The target is a tRNA methyltransferase from Jeotgalibacillus.

Target sequence: MKWLQTFVNTKLHQLSAEELRRYAAPFDLKLTNRESEILARLLKQDKIDFFNEKERALLFKRVEGVIGTARARKLETIVQTFLQENKL

Starting minibinder: SADLLEAKLQEIAASPEGERGALDYLVYYPLSLVVLRQAGFTPAEREEIARKWLAGPPSVESLFAIVEATGDEEKARRFREIFEARDREFAAN

Backbone model:
Amino acid sequence: MKWLQTFVNTKLHQLSAEELRRYAAPFDLKLTNRESEILARLLKQDKIDFFNEKERALLFKRVEGVIGTARARKLETIVQTFLQENKL
Amino acid sequence: SADLLEAKLQEIAASPEGERGALDYLVYYPLSLVVLRQAGFTPAEREEIARKWLAGPPSVESLFAIVEATGDEEKARRFREIFEARDREFAAN
């Protein structure tokens, strides 16, 4: 399990604004250039552990401030469902 | 399960697809779960489809074959239509 968590954290901390837009699009989460640039900076600066529930919750509060409540909740639901279904 | 997903990602990362391929699969896997739910597959059906995909080739073609093999033509058609539309979004960006 350490490899998976390290891989996910490392890749998420390194995502560019363009990659964020690309990976979000199929989930019907259309990010503007500005939104994606702000989110990319947050991921790079905060280096949160996506598998730590407290750190993840704080991240989603910041995400909400950038993309609004509706899109932040949608993203949080997708992530939580993925974690639950894979027992992460 | 997490162990199966980890093993699959490690396999892809060690292949010619590399870490980029593993990252793409990490995005396609939760996308497949969302679209399976939208197509009407039950939790038990989604779990079985996911297990089979994790056990086999990581390709989208393999996923479609697994879904079609369930025998539910309506759900399989809906899954393909939705997934292809989402995949076009992925490719366009």

Every structure and outcome here comes from computation, and none was measured.

The first design combined E6K and R86S. Glu6, in the binder's first helix, lay against target Met1, Trp3 and Leu4 and hydrogen-bonded to their backbone, while Arg86 in the fifth helix touched target Pro26. Predicted affinity declined sharply, so the starting minibinder remained the parent sequence, the one to build on. No reliable pose emerged. Lysine cannot accept backbone hydrogen bonds as glutamate does, a plausible cause, though R86S may have contributed.

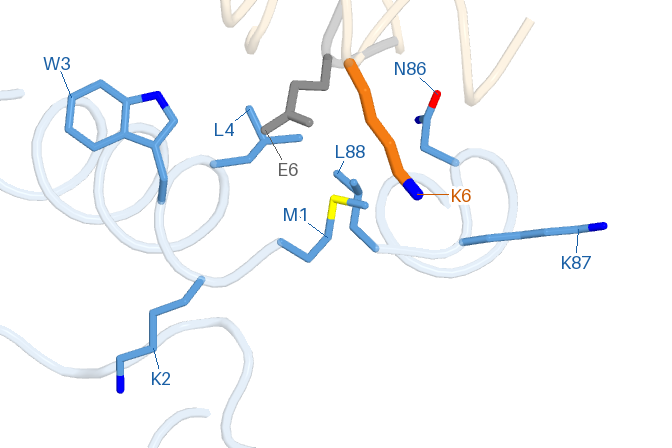
E6K near target Met1, Lys2, Trp3 and Leu4, with the old side chain gray, the new one orange and target residues blue. Throughout, dashed lines are the polar contacts of just the one model drawn; some don't hold up in repeat predictions, and the text doesn't count them.

Next came E6Y with F90E. Binder Glu6 held the start of the target chain, and Phe90 in the fifth helix rested on target Arg22, Tyr23 and Pro26. This variant was expected to bind far more weakly than the parent sequence. Its placement was uncertain, but tyrosine probably could not reproduce the carboxylate's hydrogen bonds, and glutamate at 90 would have taken away a hydrophobic surface.

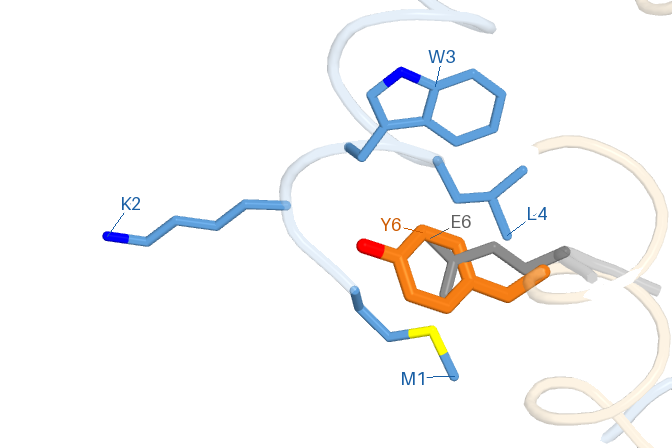
E6Y beside target Met1, Lys2, Trp3 and Leu4.

E6Y was then paired with E19R. Besides Glu6 and its backbone hydrogen bonds, this replaced Glu19 of the binder's second helix, which touched target Phe7 and formed a salt bridge with Lys11. Of the two sequences, the parent was by far the better predicted binder. The variant had no dependable pose. Arginine would presumably repel target Lys11, although the loss of binder Glu6 might have been enough alone.

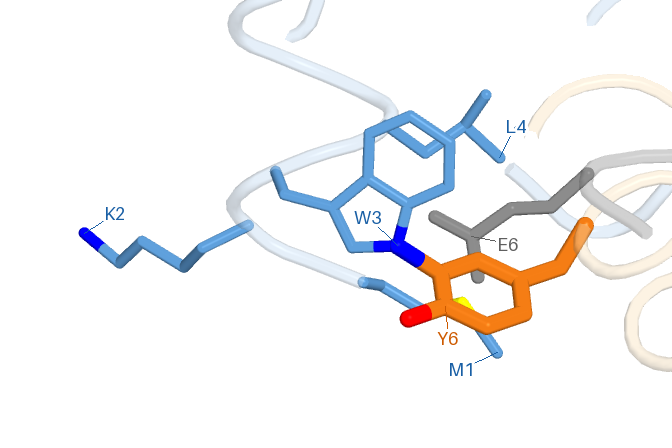
E6Y with the target's opening residues, Met1 through Leu4.

D24E and S32M both changed the binder's second helix. Asp24 had a salt bridge to target Arg22 and a hydrogen bond to Tyr23, whereas binder Ser32 had no consistent partner on the target. Computed affinity improved, and this design became the parent sequence. Glu24 kept the salt bridge but lost the hydrogen bond, and Met32 made no lasting contact. Binder Leu26 traded target Val8 for Phe82, and binder Val27 lost target Phe27. The helix may have settled more favorably, but the contacts do not show which replacement helped.

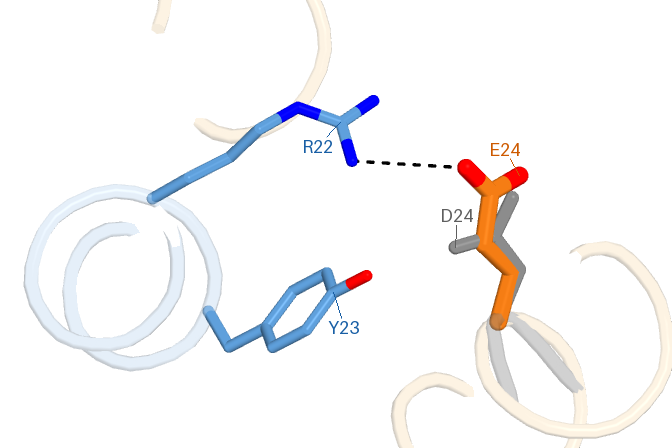
D24E next to target Arg22 and Tyr23.

E89D and N93Y altered the binder's C-terminal end, where Glu89 paired with target Lys30 and Asn93 touched target Arg22. The variant was expected to bind on par with the parent sequence, which was kept. Asp89 lost the salt bridge and only grazed target Ala25 and Pro26, while Tyr93 spread over target Arg21, Arg22 and Ala25. The added packing may have offset the lost charge pair.

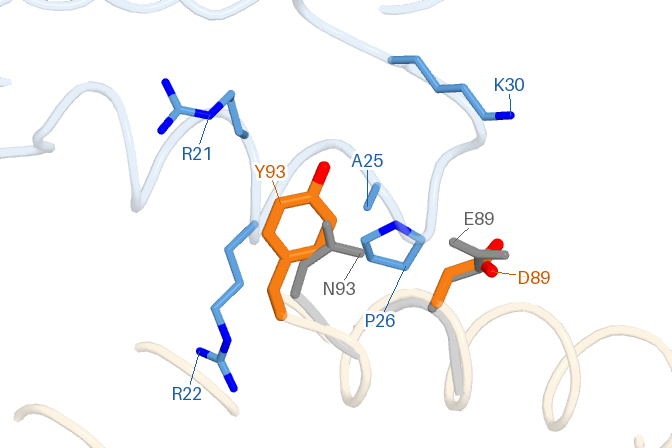
N93Y and E89D among target Arg21, Arg22, Ala25, Pro26 and Lys30.

Another design joined E6A to L26E. Binder Glu6 hydrogen-bonded to the target's N-terminal backbone, and Leu26 in the second helix sat against target Phe7 and Phe82. Between parent sequence and variant, the prediction heavily favored the parent. No convincing complex was modelled. Alanine's side chain cannot hydrogen-bond, and burying a carboxylate against two phenyl rings is costly, so either replacement could have been responsible.

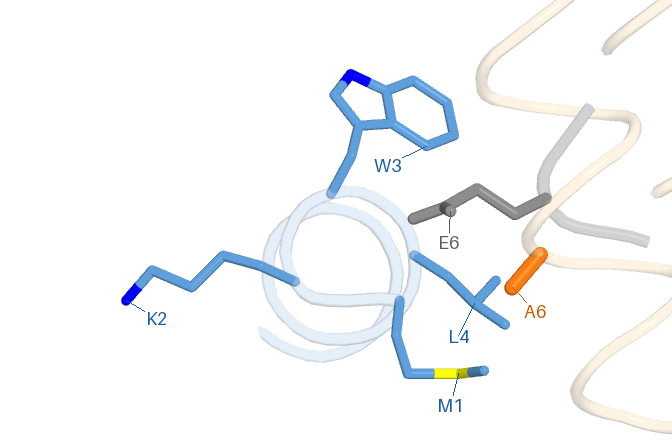
E6A, with the variant laid onto the parent's pose, near target Met1, Lys2, Trp3 and Leu4.

S1D and L31H followed. Binder Ser1 just brushed target Asn86, and Leu31 in the second helix lay on target Pro26 and Phe27. Predicted affinity fell steeply. Yet His31 kept both neighbors, Asp1 skimmed target Glu85 and Asn86, and binder Ala2 gained packing with Asn86, so the contacts hardly explain the drop. Histidine may have been too polar for that patch, or Asp1 may have been repelled by target Glu85.

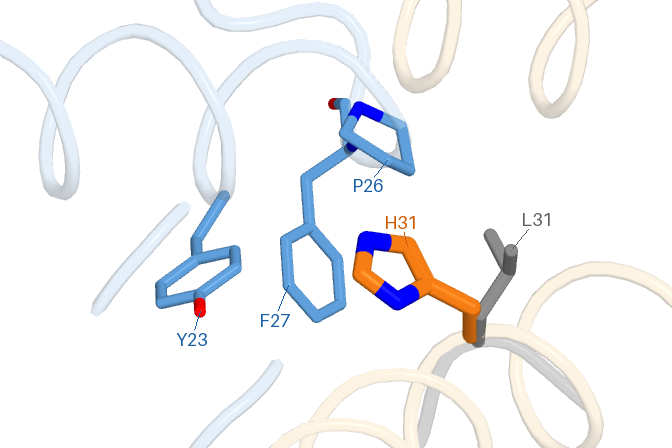
L31H against target Tyr23, Pro26 and Phe27.

E24D with R37A restored the original aspartate and shortened another second-helix side chain. Binder Glu24 and Arg37 had formed salt bridges with target Arg22 and Glu85, respectively. Binding was expected to be about as strong as for the parent sequence, and neither replacement was kept. Asp24 held its salt bridge and recovered the hydrogen bond to target Tyr23, binder Val27 regained target Phe27, and Ala37 no longer reached the target. Either acid seemed workable at 24, though gains and losses may have cancelled.

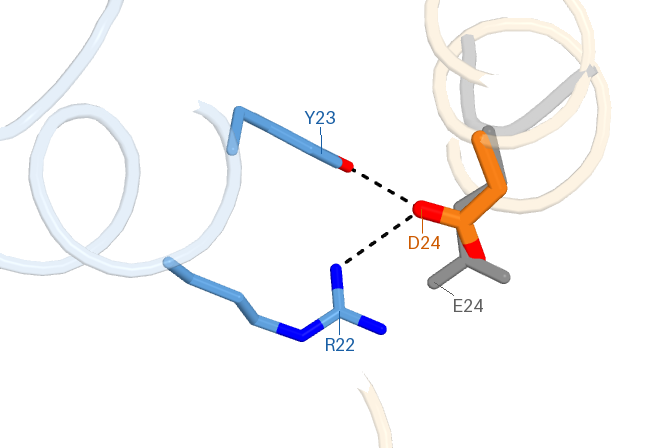
E24D facing target Arg22 and Tyr23.

D3N and L33R replaced binder Asp3, in faint contact with target Met1, and binder Leu33, which leaned on target Glu85 from the second helix. Of the two sequences, the parent was the much better predicted binder. Asn3 had no stable contact. Arg33 made a salt bridge to Glu85, but binder Arg46 lost its own bridge to that residue, and binder Val34 came off target Ile78. The new arginine may have displaced an existing partner and disturbed the packing nearby.

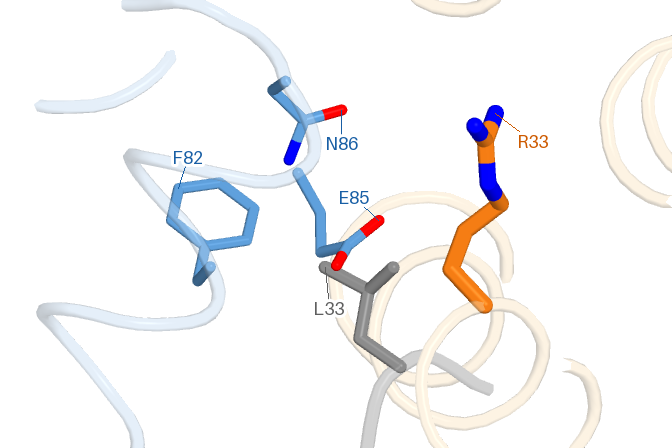
L33R near target Phe82, Glu85 and Asn86.

L9Q and F90D changed binder Leu9, in the first helix against target Trp3, and binder Phe90, on target Arg22, Tyr23 and Pro26. Modelled affinity declined greatly. The binder took a different pose, with Gln9 on target Pro26 and Asp90 against target Lys2 and Trp3, hydrogen-bonded to the Lys2 backbone. Making both hydrophobic residues polar probably removed contacts that had set the original orientation.

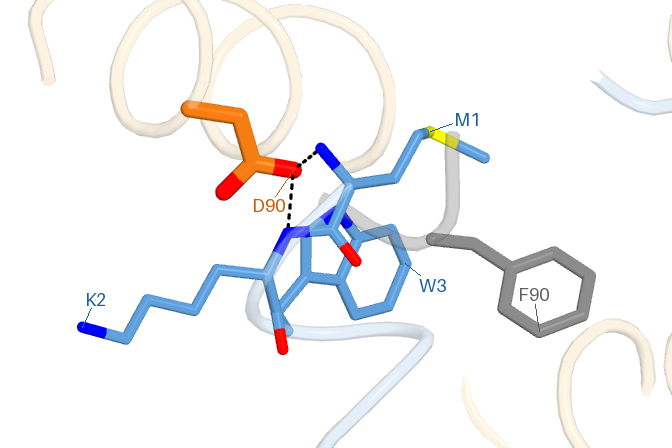
F90D, with the parent binder laid onto the new pose, beside target Met1, Lys2 and Trp3.

E19M and V27Y came next, both in the second helix. Binder Glu19 touched target Phe7 and paired with Lys11, and binder Val27 met target Tyr23. The variant was predicted to bind much more weakly than the parent sequence, and it could not be placed reliably. Methionine cannot form the salt bridge, and tyrosine may have been too bulky for the valine's space.

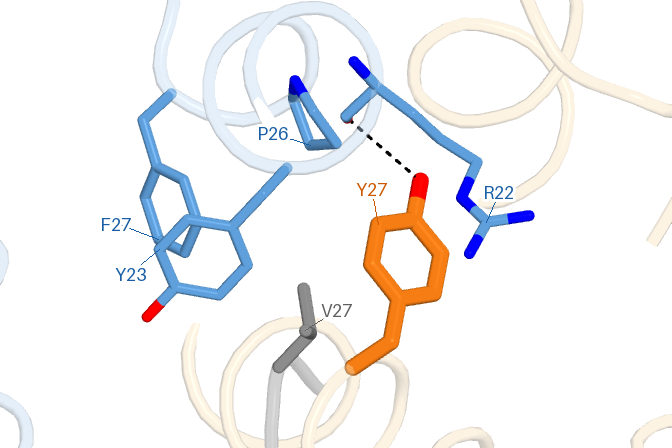
V27Y among target Arg22, Tyr23, Pro26 and Phe27.

Y28R was combined with F90L. Tyr28 in the binder's second helix had no regular target contact, while Phe90 covered target Arg22, Tyr23 and Pro26. Of the two sequences, the better predicted binder was the variant, which became the parent sequence. Leu90 kept the same neighbors and added a backbone hydrogen bond to target Arg22. Arg28 made no persistent contact, and binder Arg20 lost a salt bridge with target Glu19. Leucine apparently preserved hydrophobic packing that the acids tried at 90 could not, although the gain cannot be assigned to either replacement.

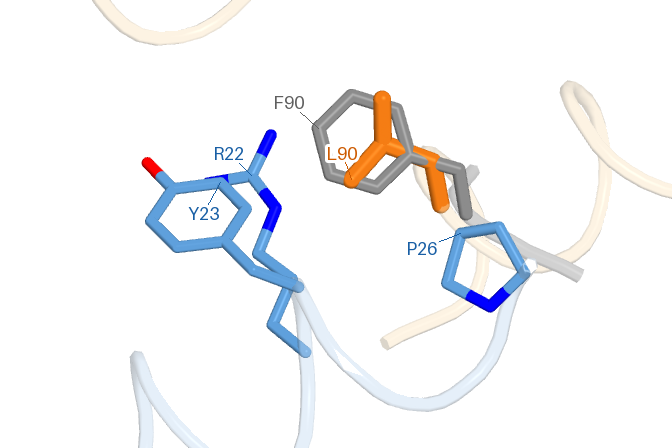
F90L against target Arg22, Tyr23 and Pro26.

A2S was tried with E19M. Binder Ala2 nestled against target Met1 and Leu88, with a main-chain hydrogen bond to Asn86, and binder Glu19 still engaged target Phe7 and Lys11. Predicted affinity declined. Ser2 kept Leu88 and hydrogen-bonded to target Lys2, but lost its other contacts. Met19 touched only Phe7, which binder Ala22 no longer met. Both designs carrying E19M fared worse, suggesting that the salt bridge to target Lys11 mattered, though neither isolated it.

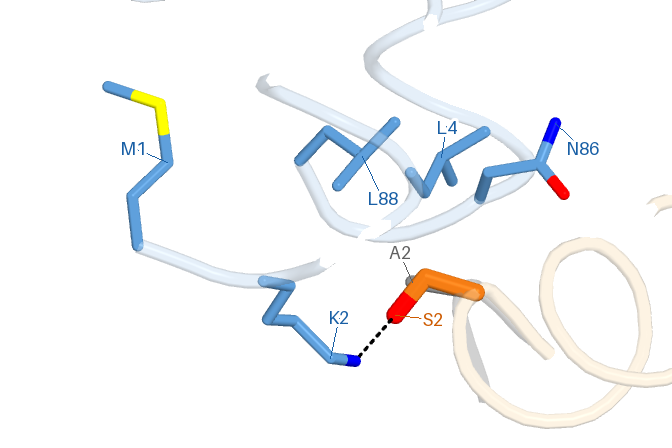
A2S near target Met1, Lys2, Asn86 and Leu88.

P30V and A91R replaced binder Pro30, in the second helix against target Phe27 and Phe82, and binder Ala91, which had no firm contact from the fifth helix. The variant was expected to bind more strongly than the parent sequence and took its place. Val30 touched the same two rings, and Arg91 found no steady partner. Binder Leu5 gained target Leu4, binder Val34 gained target Phe27, and binder Arg20 again paired with target Glu19, while binder Leu26 lost target Phe7. Removing a proline may have relaxed the helix while keeping it hydrophobic, though A91R could also have helped.

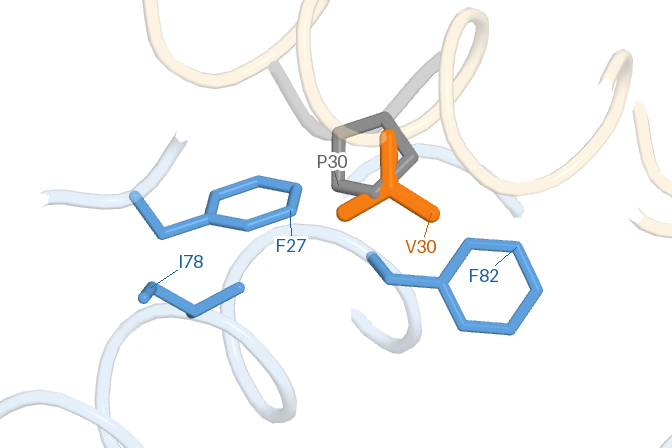
P30V beside target Phe27, Ile78 and Phe82.

Q10I and L23F changed binder Gln10, in the first helix on target Trp3, and binder Leu23, in the second on target Lys11 and Tyr23. Neither variant nor parent sequence was the clearly better predicted binder, so the parent stayed. Ile10 still touched Trp3, and Phe23 reached target Phe7, Lys11, Leu12, Leu15 and Tyr23. Binder Val27 gained target Phe27, but binder Arg20 lost its bridge to target Glu19, which perhaps cancelled the benefit of broader packing.

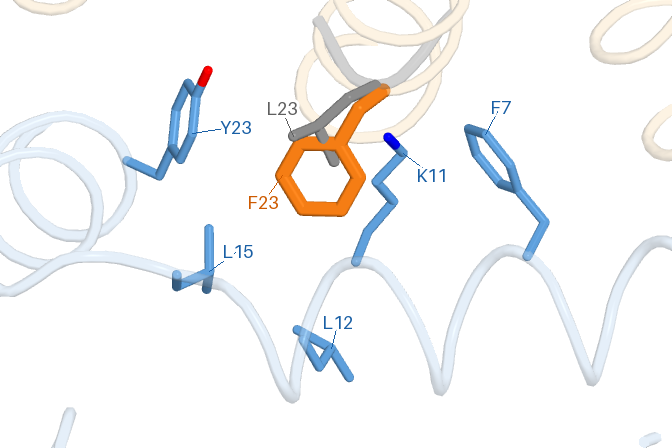
L23F among target Phe7, Lys11, Leu12, Leu15 and Tyr23.

L26E was then combined with V30A. Binder Leu26 rested on target Phe82, and binder Val30 on target Phe27 and Phe82. Computed affinity dropped sharply, with no trustworthy pose. As in the earlier L26E design, a charge facing aromatic rings was a likely cause, and the smaller alanine may also have left a gap.

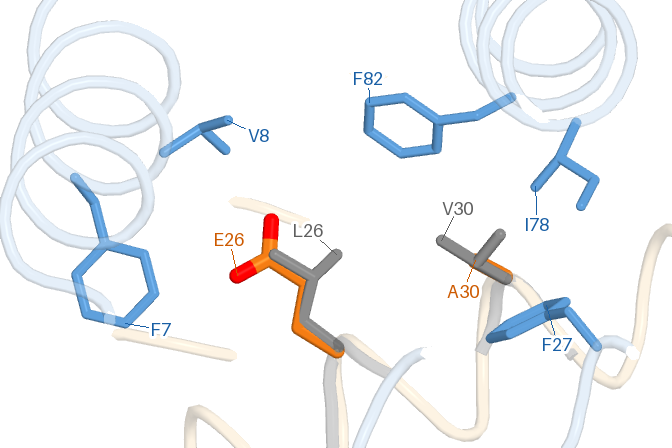
L26E and V30A, with the variant laid onto the parent's pose, near target Phe7, Val8, Phe27, Ile78 and Phe82.

L23I and L31P replaced two leucines of the binder's second helix, the former on target Lys11 and Tyr23 and the latter on target Pro26 and Phe27. The variant was expected to bind more weakly than the parent sequence. Both new residues kept those neighbors, Ile23 added target Phe7, and binder Val34 gained target Thr81. However, binder Leu26 lost target Phe82, and binder Arg20 left both its salt bridge with target Glu19 and its like-charge encounter with target Arg22. Proline may have distorted the helix, though its effect was not isolated.

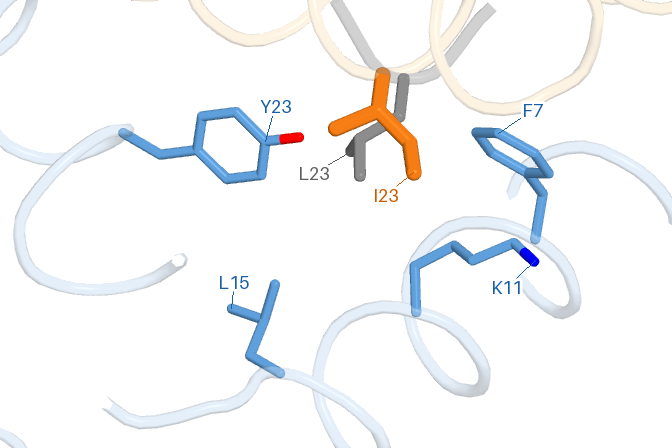
L23I beside target Phe7, Lys11, Leu15 and Tyr23.

The best design overall carried D24E, S32M, Y28R, F90L, P30V and A91R. It was predicted to bind far better than the starting minibinder, with a confidently modelled interface.

Final sequence: SADLLEAKLQEIAASPEGERGALEYLVRYVLMLVVLRQAGFTPAEREEIARKWLAGPPSVESLFAIVEATGDEEKARRFREIFEARDRELRAN

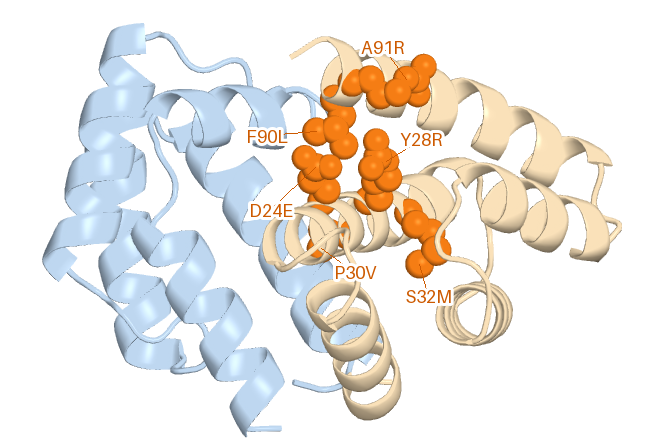
The whole final complex, with the target pale blue, the binder pale orange and side chains that differ from the start as orange spheres.

For this target, the predictions favored glutamate at binder position 6, hydrogen-bonded to the backbone of target Trp3 and Leu4, with binder Leu9 against target Trp3 and Phe7. Along the binder's second helix they favored hydrophobic side chains at 23, 26, 27, 30 and 31, facing target Tyr23, Pro26, Phe27 and Phe82. Position 23 had room for phenylalanine, while valine appeared to suit 27 and 30. Binder position 90 did best with a hydrophobic residue such as leucine on target Arg22, Tyr23 and Pro26. Around that core, the favored design paired binder Glu19, an acid at 24 and Glu89 with target Lys11, Arg22 and Lys30, respectively, and binder Arg37 and Arg46 with target Glu85, although the bridges from 37 and 89 seemed dispensable.

Because replacements came in pairs, the cautions are inferences. The predictions disfavored designs that gave up binder Glu6 or Glu19, put polar or charged side chains at 9, 26, 31 or 90, placed a bulky ring at 27, added an arginine at 33, or had proline at 30 or 31 in the second helix.